Designing a nanobody against a sugar maple RNase H domain protein

The target is an RNase H type-1 domain-containing protein from Acer saccharum, possibly just one domain of it: MEDEQASEFQWKLHVDGSSNTHGSGAGIVITTPEGDAVECAMRFDFKATNNQAEYEALLAGLRVCIALGADELEIYSDSQVVVNQVLDEYQAREEHTIAYLDIAKRLLRKFKMYKIR

The starting nanobody, numbered sequentially along its chain, is: QVQLVESGGGLVQAGDSLRLSCAASGLTLSDYYNGWFRQAPGREREFVASILRNGTPLYGTDSVKGRFAISRDNAKNTMYLQMNSLKPEDTAVYYCAAIDVDSDDPVEKYWGQGTQVTVSS

Here is the predicted structure of the unmutated complex.
Amino acid sequence: MEDEQASEFQWKLHVDGSSNTHGSGAGIVITTPEGDAVECAMRFDFKATNNQAEYEALLAGLRVCIALGADELEIYSDSQVVVNQVLDEYQAREEHTIAYLDIAKRLLRKFKMYKIR
Amino acid sequence: QVQLVESGGGLVQAGDSLRLSCAASGLTLSDYYNGWFRQAPGREREFVASILRNGTPLYGTDSVKGRFAISRDNAKNTMYLQMNSLKPEDTAVYYCAAIDVDSDDPVEKYWGQGTQVTVSS
Repeated sequence: MEDEQASEFQWKLHVDGSSNTHGSGAGIVITTPEGDAVECAMRFDFKATNNQAEYEALLAGLRVCIALGADELEIYSDSQVVVNQVLDEYQAREEHTIAYLDIAKRLLRKFKMYKIR
Repeated sequence: QVQLVESGGGLVQAGDSLRLSCAASGLTLSDYYNGWFRQAPGREREFVASILRNGTPLYGTDSVKGRFAISRDNAKNTMYLQMNSLKPEDTAVYYCAAIDVDSDDPVEKYWGQGTQVTVSS
């Protein structure tokens, strides 16, 4: 018999969007099934809100995961707003947030299975 | 129709530099997720670098970080990978890719045929 559920997710994505006195940016860590880490970082040339930075990190991370062929992905975000909007538990009301969420949902549909916390 | 053509590979010695080019036709690179990947015999395809629509580069964390630089010339519809301080472990076939990750359609991937980079010690 196959496992009762997908075993532990083979790919992990950690995103961390931040805005501080030194600027705004995002960090992305992708863990492959072999345990290797792919680390990506970006800095914005403008002051981003924390929500905006977190969405930018999420989108960039998802695109890299898709390009690498990830199919079962566990996603970790410190932003409960982003997590709950992706889970359809919070409604996005700002135009830019609605656009981010639409893109995120389109990217998430490319995976066979995902979990976001 | 859609065509990605890599060039610039070859046989070099450790410490040398190479510049790879990826000329695209049939699509506009900046409309796609695009980047460089490599594959050595017996190994899985490895992410090297990508460039976002706004020109922001993303790099893998392995030994290529700090040694490689990705860029894109939108007017020429061409993507580049500058590789410095090459090491024997950089030996691989290098592929450029344009990947439609943002549409509602299933993911479509366009790959070049690859260019061999061989770094001797």

Every structure and every effect on binding here is a computational prediction, not a measurement.

1. We begin with four binder replacements: Tyr33Asn, Leu58Tyr, Val101Arg and Asp104Tyr. On the target, Tyr33 touches Arg63 and Ala67, Leu58 touches Cys40 and Met42, Val101 touches Arg63, Ile66 and Leu107, and Asp104 pairs with Arg106 and Arg109. The predicted effect on binding, judged against the starting design as our baseline, is a large reduction. No reliable arrangement of the complex emerges, and we cannot single out a culprit.

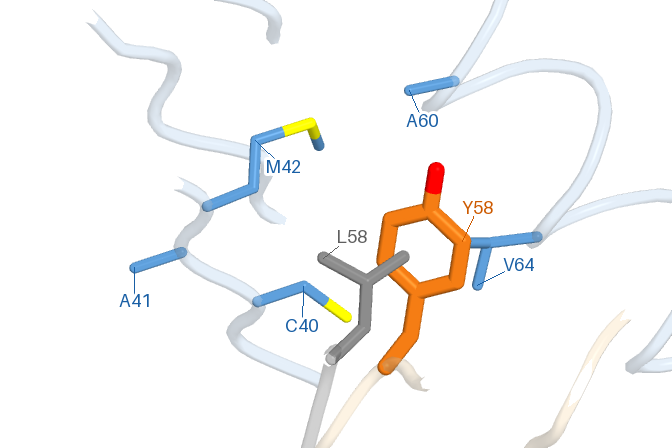
Leu58Tyr near target Cys40, Met42 and Val64, with the old side chain gray, the new one orange and target residues blue. Here and below, any dashes link polar atoms that lie close in one sampled model; the text goes by what most predictions agree on, which may be fewer bonds.

2. Take binder Leu58 alone, which rests on target Cys40 and Met42. If we introduce Leu58Lys, what we expect to see is much looser binding. The model cannot place this variant confidently. A likely reason is the cost of pulling lysine's charge out of water and onto two nonpolar, sulfur-containing side chains.

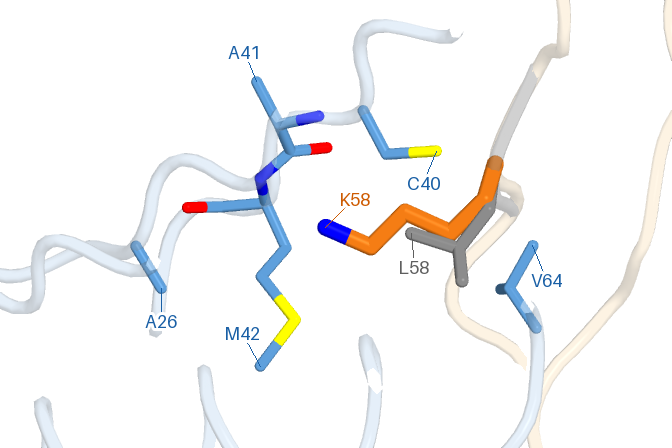
Leu58Lys, laid onto the baseline pose, near target Cys40, Met42 and Val64.

3. Leu58Asn replaces the same leucine, over target Cys40 and Met42, with an uncharged amide. By the model's reckoning, this variant is a far weaker binder than the baseline. Its placement is again uncertain. Since asparagine is neutral, charge cannot be the whole story; this patch seems to need a hydrophobic partner.

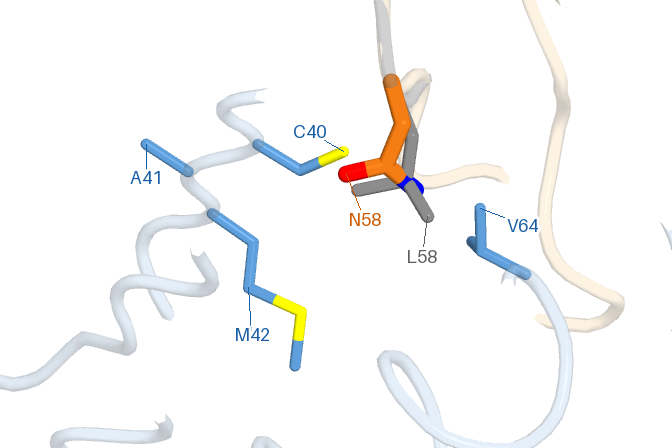
Leu58Asn, laid onto the baseline pose, near target Cys40, Ala41 and Met42.

4. In the binder's CDR1, Tyr33 lies against Arg63 and Ala67 of a target helix. For Tyr33His, the computed verdict is a severely impaired binder. We have no dependable new contacts to examine, but histidine's smaller, more polar ring may cover the helix poorly.

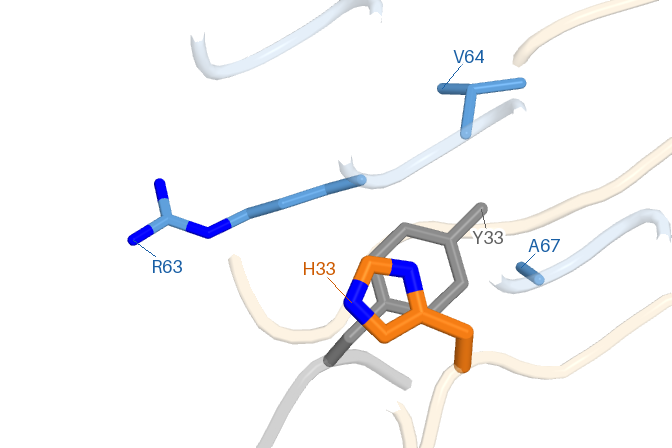
Tyr33His beside target Arg63, Val64 and Ala67.

5. Next comes Ile99Tyr in CDR3, where the isoleucine touches target Ala67. Predicted binding holds steady versus the baseline. The tyrosine reaches target Arg63 as well as Ala67. Among other adjustments, binder Tyr33 gains a hydrogen bond to that arginine but loses its contact with the alanine. Gains and losses may cancel, and Ile99 stays.

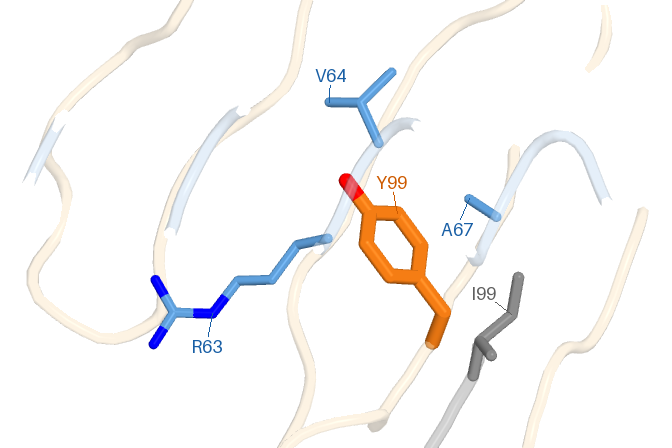
Ile99Tyr beside target Arg63, Val64 and Ala67.

6. Binder Asp102 makes a salt bridge with target Arg63 and a backbone hydrogen bond to target Arg106. Now, when it comes to Asp102Trp, modelled binding gets much worse. There is no trustworthy pose. Losing the charge pair could explain this, as could the bulk of the indole ring.

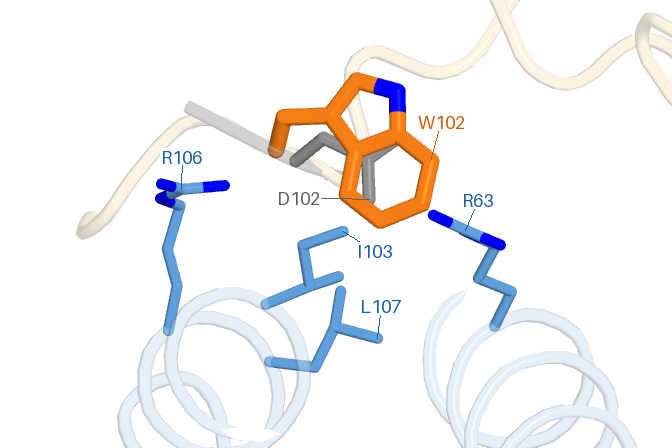
Asp102Trp, laid onto the baseline pose, near target Arg63, Ile103 and Arg106.

7. Tyr33Thr removes the binder ring that leans on target Arg63 and Ala67. Its effect on predicted binding, judged against the baseline, is a steep reduction. The model settles on no clear geometry. Threonine is probably too short to stand in for the ring, and keeping a hydroxyl does not compensate.

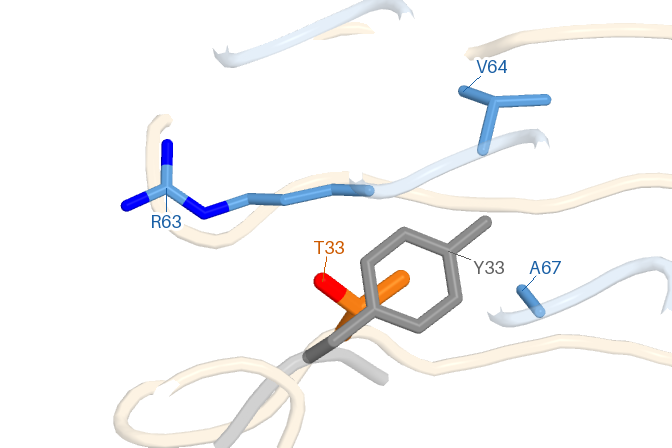
Tyr33Thr beside target Arg63, Val64 and Ala67.

8. Consider Tyr33Leu, Val101Glu, Pro106Asp and Val107Ala together. On the target, Tyr33 meets Arg63 and Ala67, Val101 meets Arg63, Ile66 and Leu107, and Val107 meets Ile66 and Lys110; Pro106 has no regular partner. If we introduce all four, we expect looser binding. The new contacts are uncertain. Thinner hydrophobic cover over the target helices is a plausible cause, though no single replacement can be blamed.

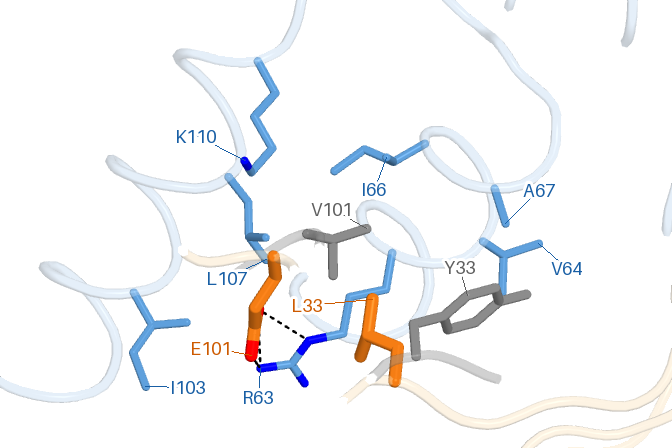
Val101Glu and Tyr33Leu near target Arg63, Ile66, Ala67 and Leu107.

9. Asp102Gln puts a neutral amide in place of the binder carboxylate that pairs with target Arg63. By the model's reckoning, this is a much weaker binder than the baseline. It cannot be positioned reliably either. With both glutamine and tryptophan faring badly, the missing negative charge looks a better explanation than bulk alone.

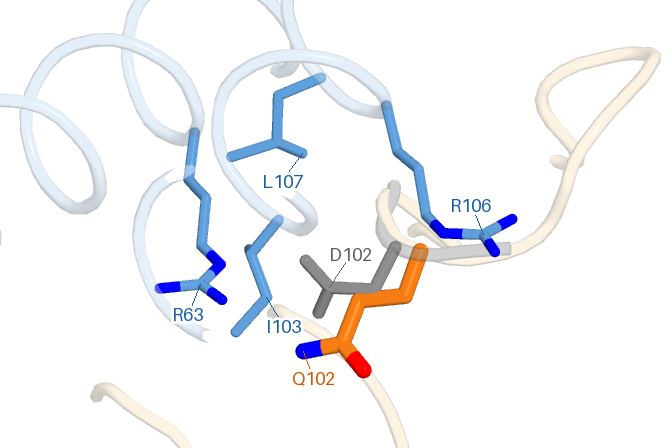
Asp102Gln near target Arg63, Ile103, Arg106 and Leu107.

10. Tyr33Phe takes only the hydroxyl off the ring that touches target Arg63 and Ala67. The computed verdict is an improved binder. Phe33 sits against target Val64 and Ala67, while binder Thr56 picks up target Met42. Recalling histidine and threonine, we can infer that this spot favors a large, nonpolar ring. This variant becomes the baseline.

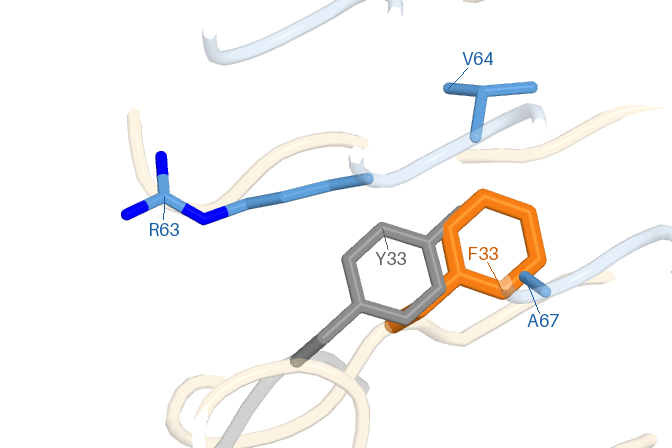
Tyr33Phe beside target Arg63, Val64 and Ala67.

11. Now we combine Phe33Tyr, Asn54Asp and Ile99Thr. Binder Phe33 touches target Val64 and Ala67, Ile99 shares that alanine, and Asn54 just grazes target Met42. Predicted binding deteriorates versus the baseline. Tyr33 and Thr99 keep the same partners, and Asp54 has no lasting one. Added polarity against a nonpolar surface may be responsible, consistent with the earlier preference for phenylalanine, but the three effects are mixed.

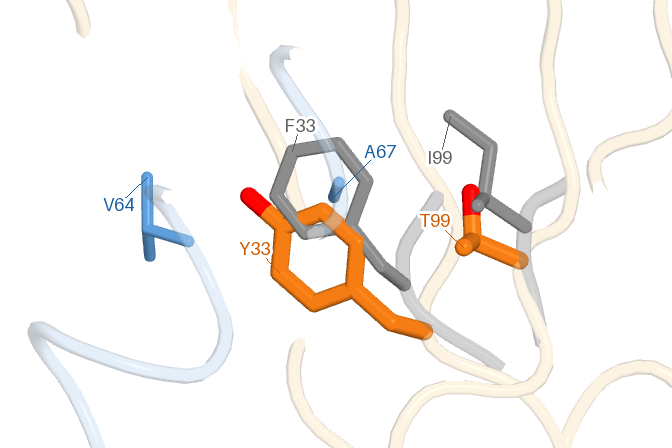
Phe33Tyr and Ile99Thr beside target Val64 and Ala67.

12. Binder Gly55, in CDR2, makes no persistent contact with the target. When it comes to Gly55Asn, modelled binding gets better. Asn55 makes none either, so direct contacts do not explain the gain. Elsewhere, binder Asp62 is no longer close to target Glu39, which may ease repulsion. We carry Asn55 forward.

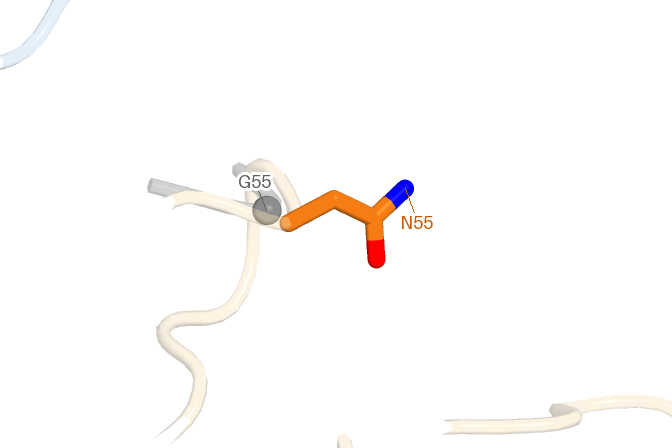
Gly55Asn, with no target residue close enough to be drawn.

13. Staying in CDR2, we have Leu52Ala, Thr56Ser, Pro57Thr and Tyr59Asn. Leu52 touches target Met42, and Thr56 touches target Cys40 and Met42. Pro57 only brushes target Cys40, and Tyr59 brushes target Val38 and Glu39. The predicted effect on binding, judged against the baseline, is an improvement. The nanobody shifts: Ala52 has no steady contact, Ser56 meets target Phe44, and Thr57 and Asn59 form backbone-to-backbone hydrogen bonds with target Arg43 and Ala41, respectively. The loop apparently pairs with the target strand, perhaps helped by gaining the backbone NH that proline lacks. All four replacements enter the baseline and share the credit.

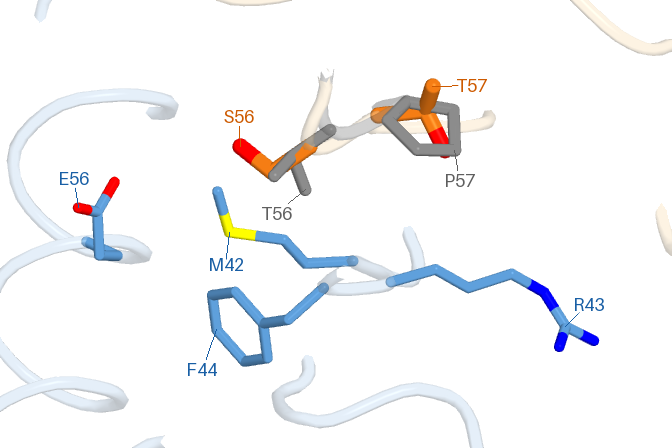
Thr56Ser and Pro57Thr, with the old binder laid onto the new pose, near target Met42, Arg43 and Phe44.

14. Binder Lys109 lies against target Ile66 and hydrogen-bonds to its backbone. If we introduce Lys109Thr, what we expect to see is steady binding. Threonine keeps neither interaction, suggesting that they add little, perhaps because water serves lysine about as well. The baseline is unchanged.

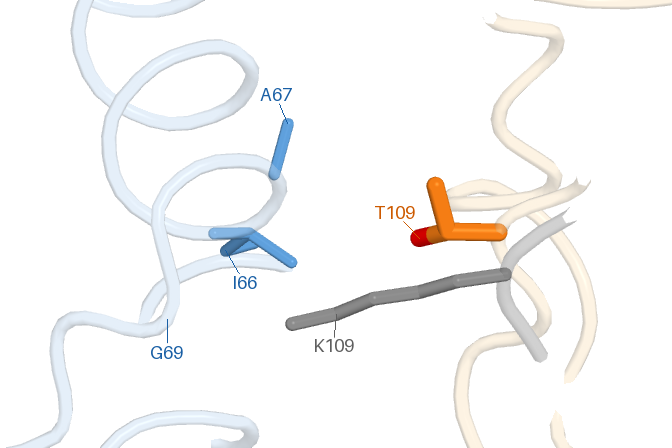
Lys109Thr near target Ile66, Ala67 and Gly69.

15. Asn54Gly removes a binder side chain that hydrogen-bonds to target Glu56. By the model's reckoning, the variant is about as good a binder as the baseline. Gly54 only skims target Asp45, but binder Ser56 gains hydrogen bonds to that aspartate, possibly offsetting the loss. Asn54 stays.

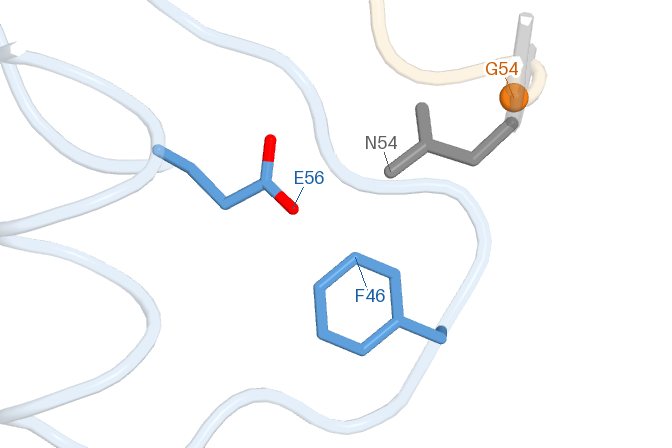
Asn54Gly near target Phe46 and Glu56.

16. Here are Asn54Lys, Ser56Thr and Leu58Tyr. In the baseline, Asn54 bonds to target Glu56, Ser56 touches target Phe44, and Leu58 nestles among target Ile28, Cys40 and Met42. The computed verdict is a badly impaired binder. Lys54 loses the hydrogen bond, while Thr56 keeps its partner. Tyr58 now meets target Met42 and Ala60, and binder Thr61 loses its packing against target Cys40 and Ala41. The larger ring may pry the binder off the strand, although this variant does not isolate it.

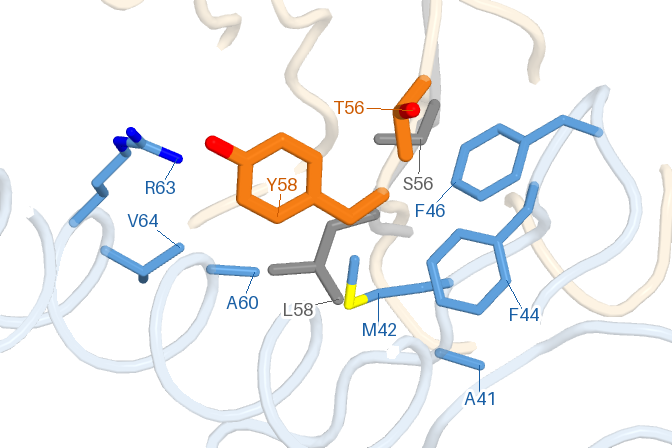
Leu58Tyr and Ser56Thr near target Ala41, Met42, Phe44 and Ala60.

17. Turn to Val107Gly, Glu108Gln and Lys109Thr in CDR3. Val107 touches target Ile66 and Lys110, Glu108 has no regular partner, and Lys109 engages target Ile66. Predicted binding improves over the baseline. Gly107 and Thr109 merely graze target Lys110 and Ala67, respectively, and Gln108 remains unengaged. Yet binder Phe33 gains target Ala60, and binder Trp111 gains target Ala67, so the altered loop may let these rings settle onto the helix. Lys109Thr alone is neutral, which points to the other replacements or the combination. We keep all three.

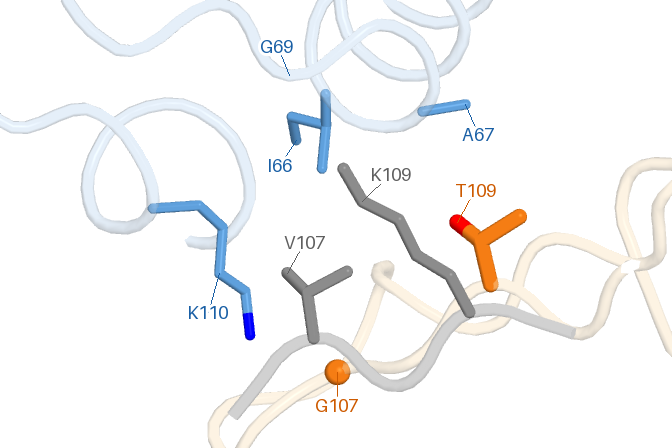
Lys109Thr and Val107Gly near target Ile66, Ala67 and Lys110.

18. This variant carries Asn54Asp, Thr57Ile, Ser103Arg and Gly107Ser. Asn54 hydrogen-bonds to target Glu56, Thr57 pairs with the backbone of target Arg43, and Ser103 makes a backbone hydrogen bond to target Lys110, which Gly107 brushes. With these four, modelled binding gets much worse. Those hydrogen bonds disappear, although Ser107 now rests on the lysine, and Asp54 puts a negative charge beside target Glu56. Repulsion and weakened strand pairing could both contribute.

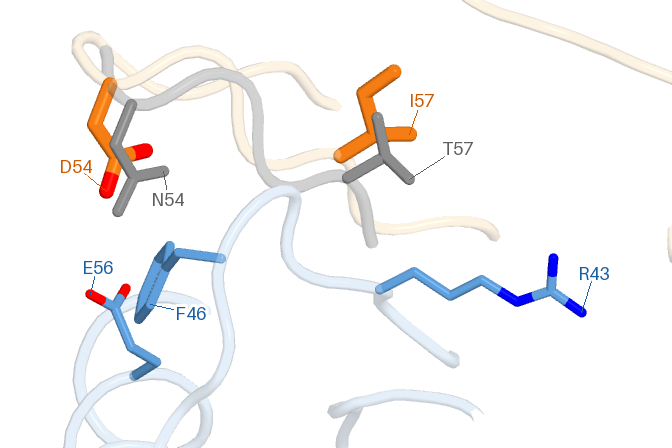
Asn54Asp and Thr57Ile near target Arg43, Phe46 and Glu56.

19. Ala52Leu restores the binder's original leucine where alanine has no consistent target contact. The predicted effect on binding, judged against the baseline, is a large reduction. Leu52 touches target Met42 again, and binder Ser56 gains a hydrogen bond to the backbone of target Asp45, so the contacts do not explain the drop. Perhaps leucine, acceptable in the earlier pose, crowds the remodelled CDR2. Ala52 stays.

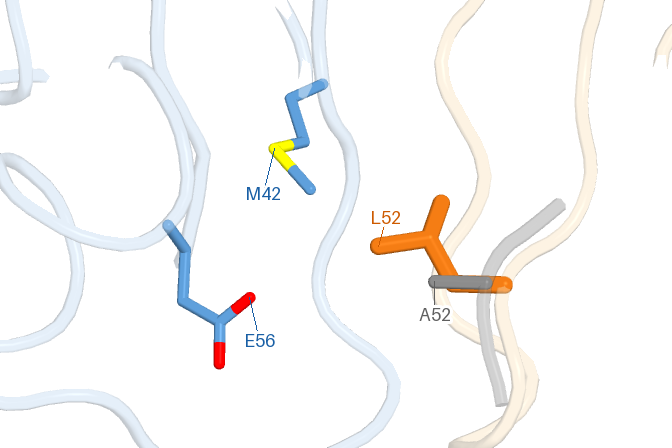
Ala52Leu near target Met42 and Glu56.

The best design overall is variant 17, predicted to bind far better than the start, with a confidently modelled interface. It carries Tyr33Phe, Leu52Ala, Gly55Asn, Thr56Ser, Pro57Thr, Tyr59Asn, Val107Gly, Glu108Gln and Lys109Thr.

Its sequence is: QVQLVESGGGLVQAGDSLRLSCAASGLTLSDYFNGWFRQAPGREREFVASIARNNSTLNGTDSVKGRFAISRDNAKNTMYLQMNSLKPEDTAVYYCAAIDVDSDDPGQTYWGQGTQVTVSS

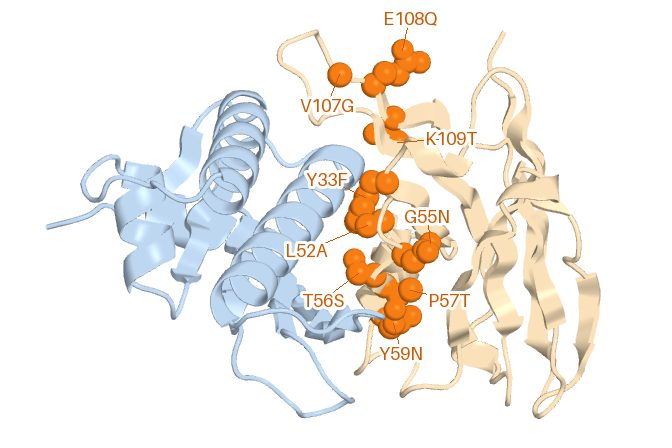
The whole final complex, with the target pale blue, the binder pale orange and side chains that differ from the start as orange spheres.

So what does this target want? The predictions favor two nonpolar anchors on the binder: phenylalanine at 33, against target Ala60, Arg63 and Val64, and leucine at 58, among target Ile28, Cys40, Met42 and Ala60. They also favor backbone pairing along the target strand, where binder Thr57, Asn59 and Thr61 meet target Arg43, Ala41 and Glu39, with a small residue at binder position 52.

On the target's basic helices, they favor a negative charge at binder position 102, opposite target Arg63. Binder Val101 adds hydrophobic cover and Asp104 pairs with target Arg109, though neither is tested alone. There is some latitude at binder positions 54, 99 and 109, where glycine, tyrosine and threonine, respectively, leave predicted binding about level.

The predictions argue against small or polar side chains at 33, polar or charged ones at 58, losing the charge at 102, and leucine at 52 once CDR2 is remodelled. Less certainly, since the evidence comes from combined replacements, they disfavor tyrosine at 58 and an acid at 54 facing target Glu56.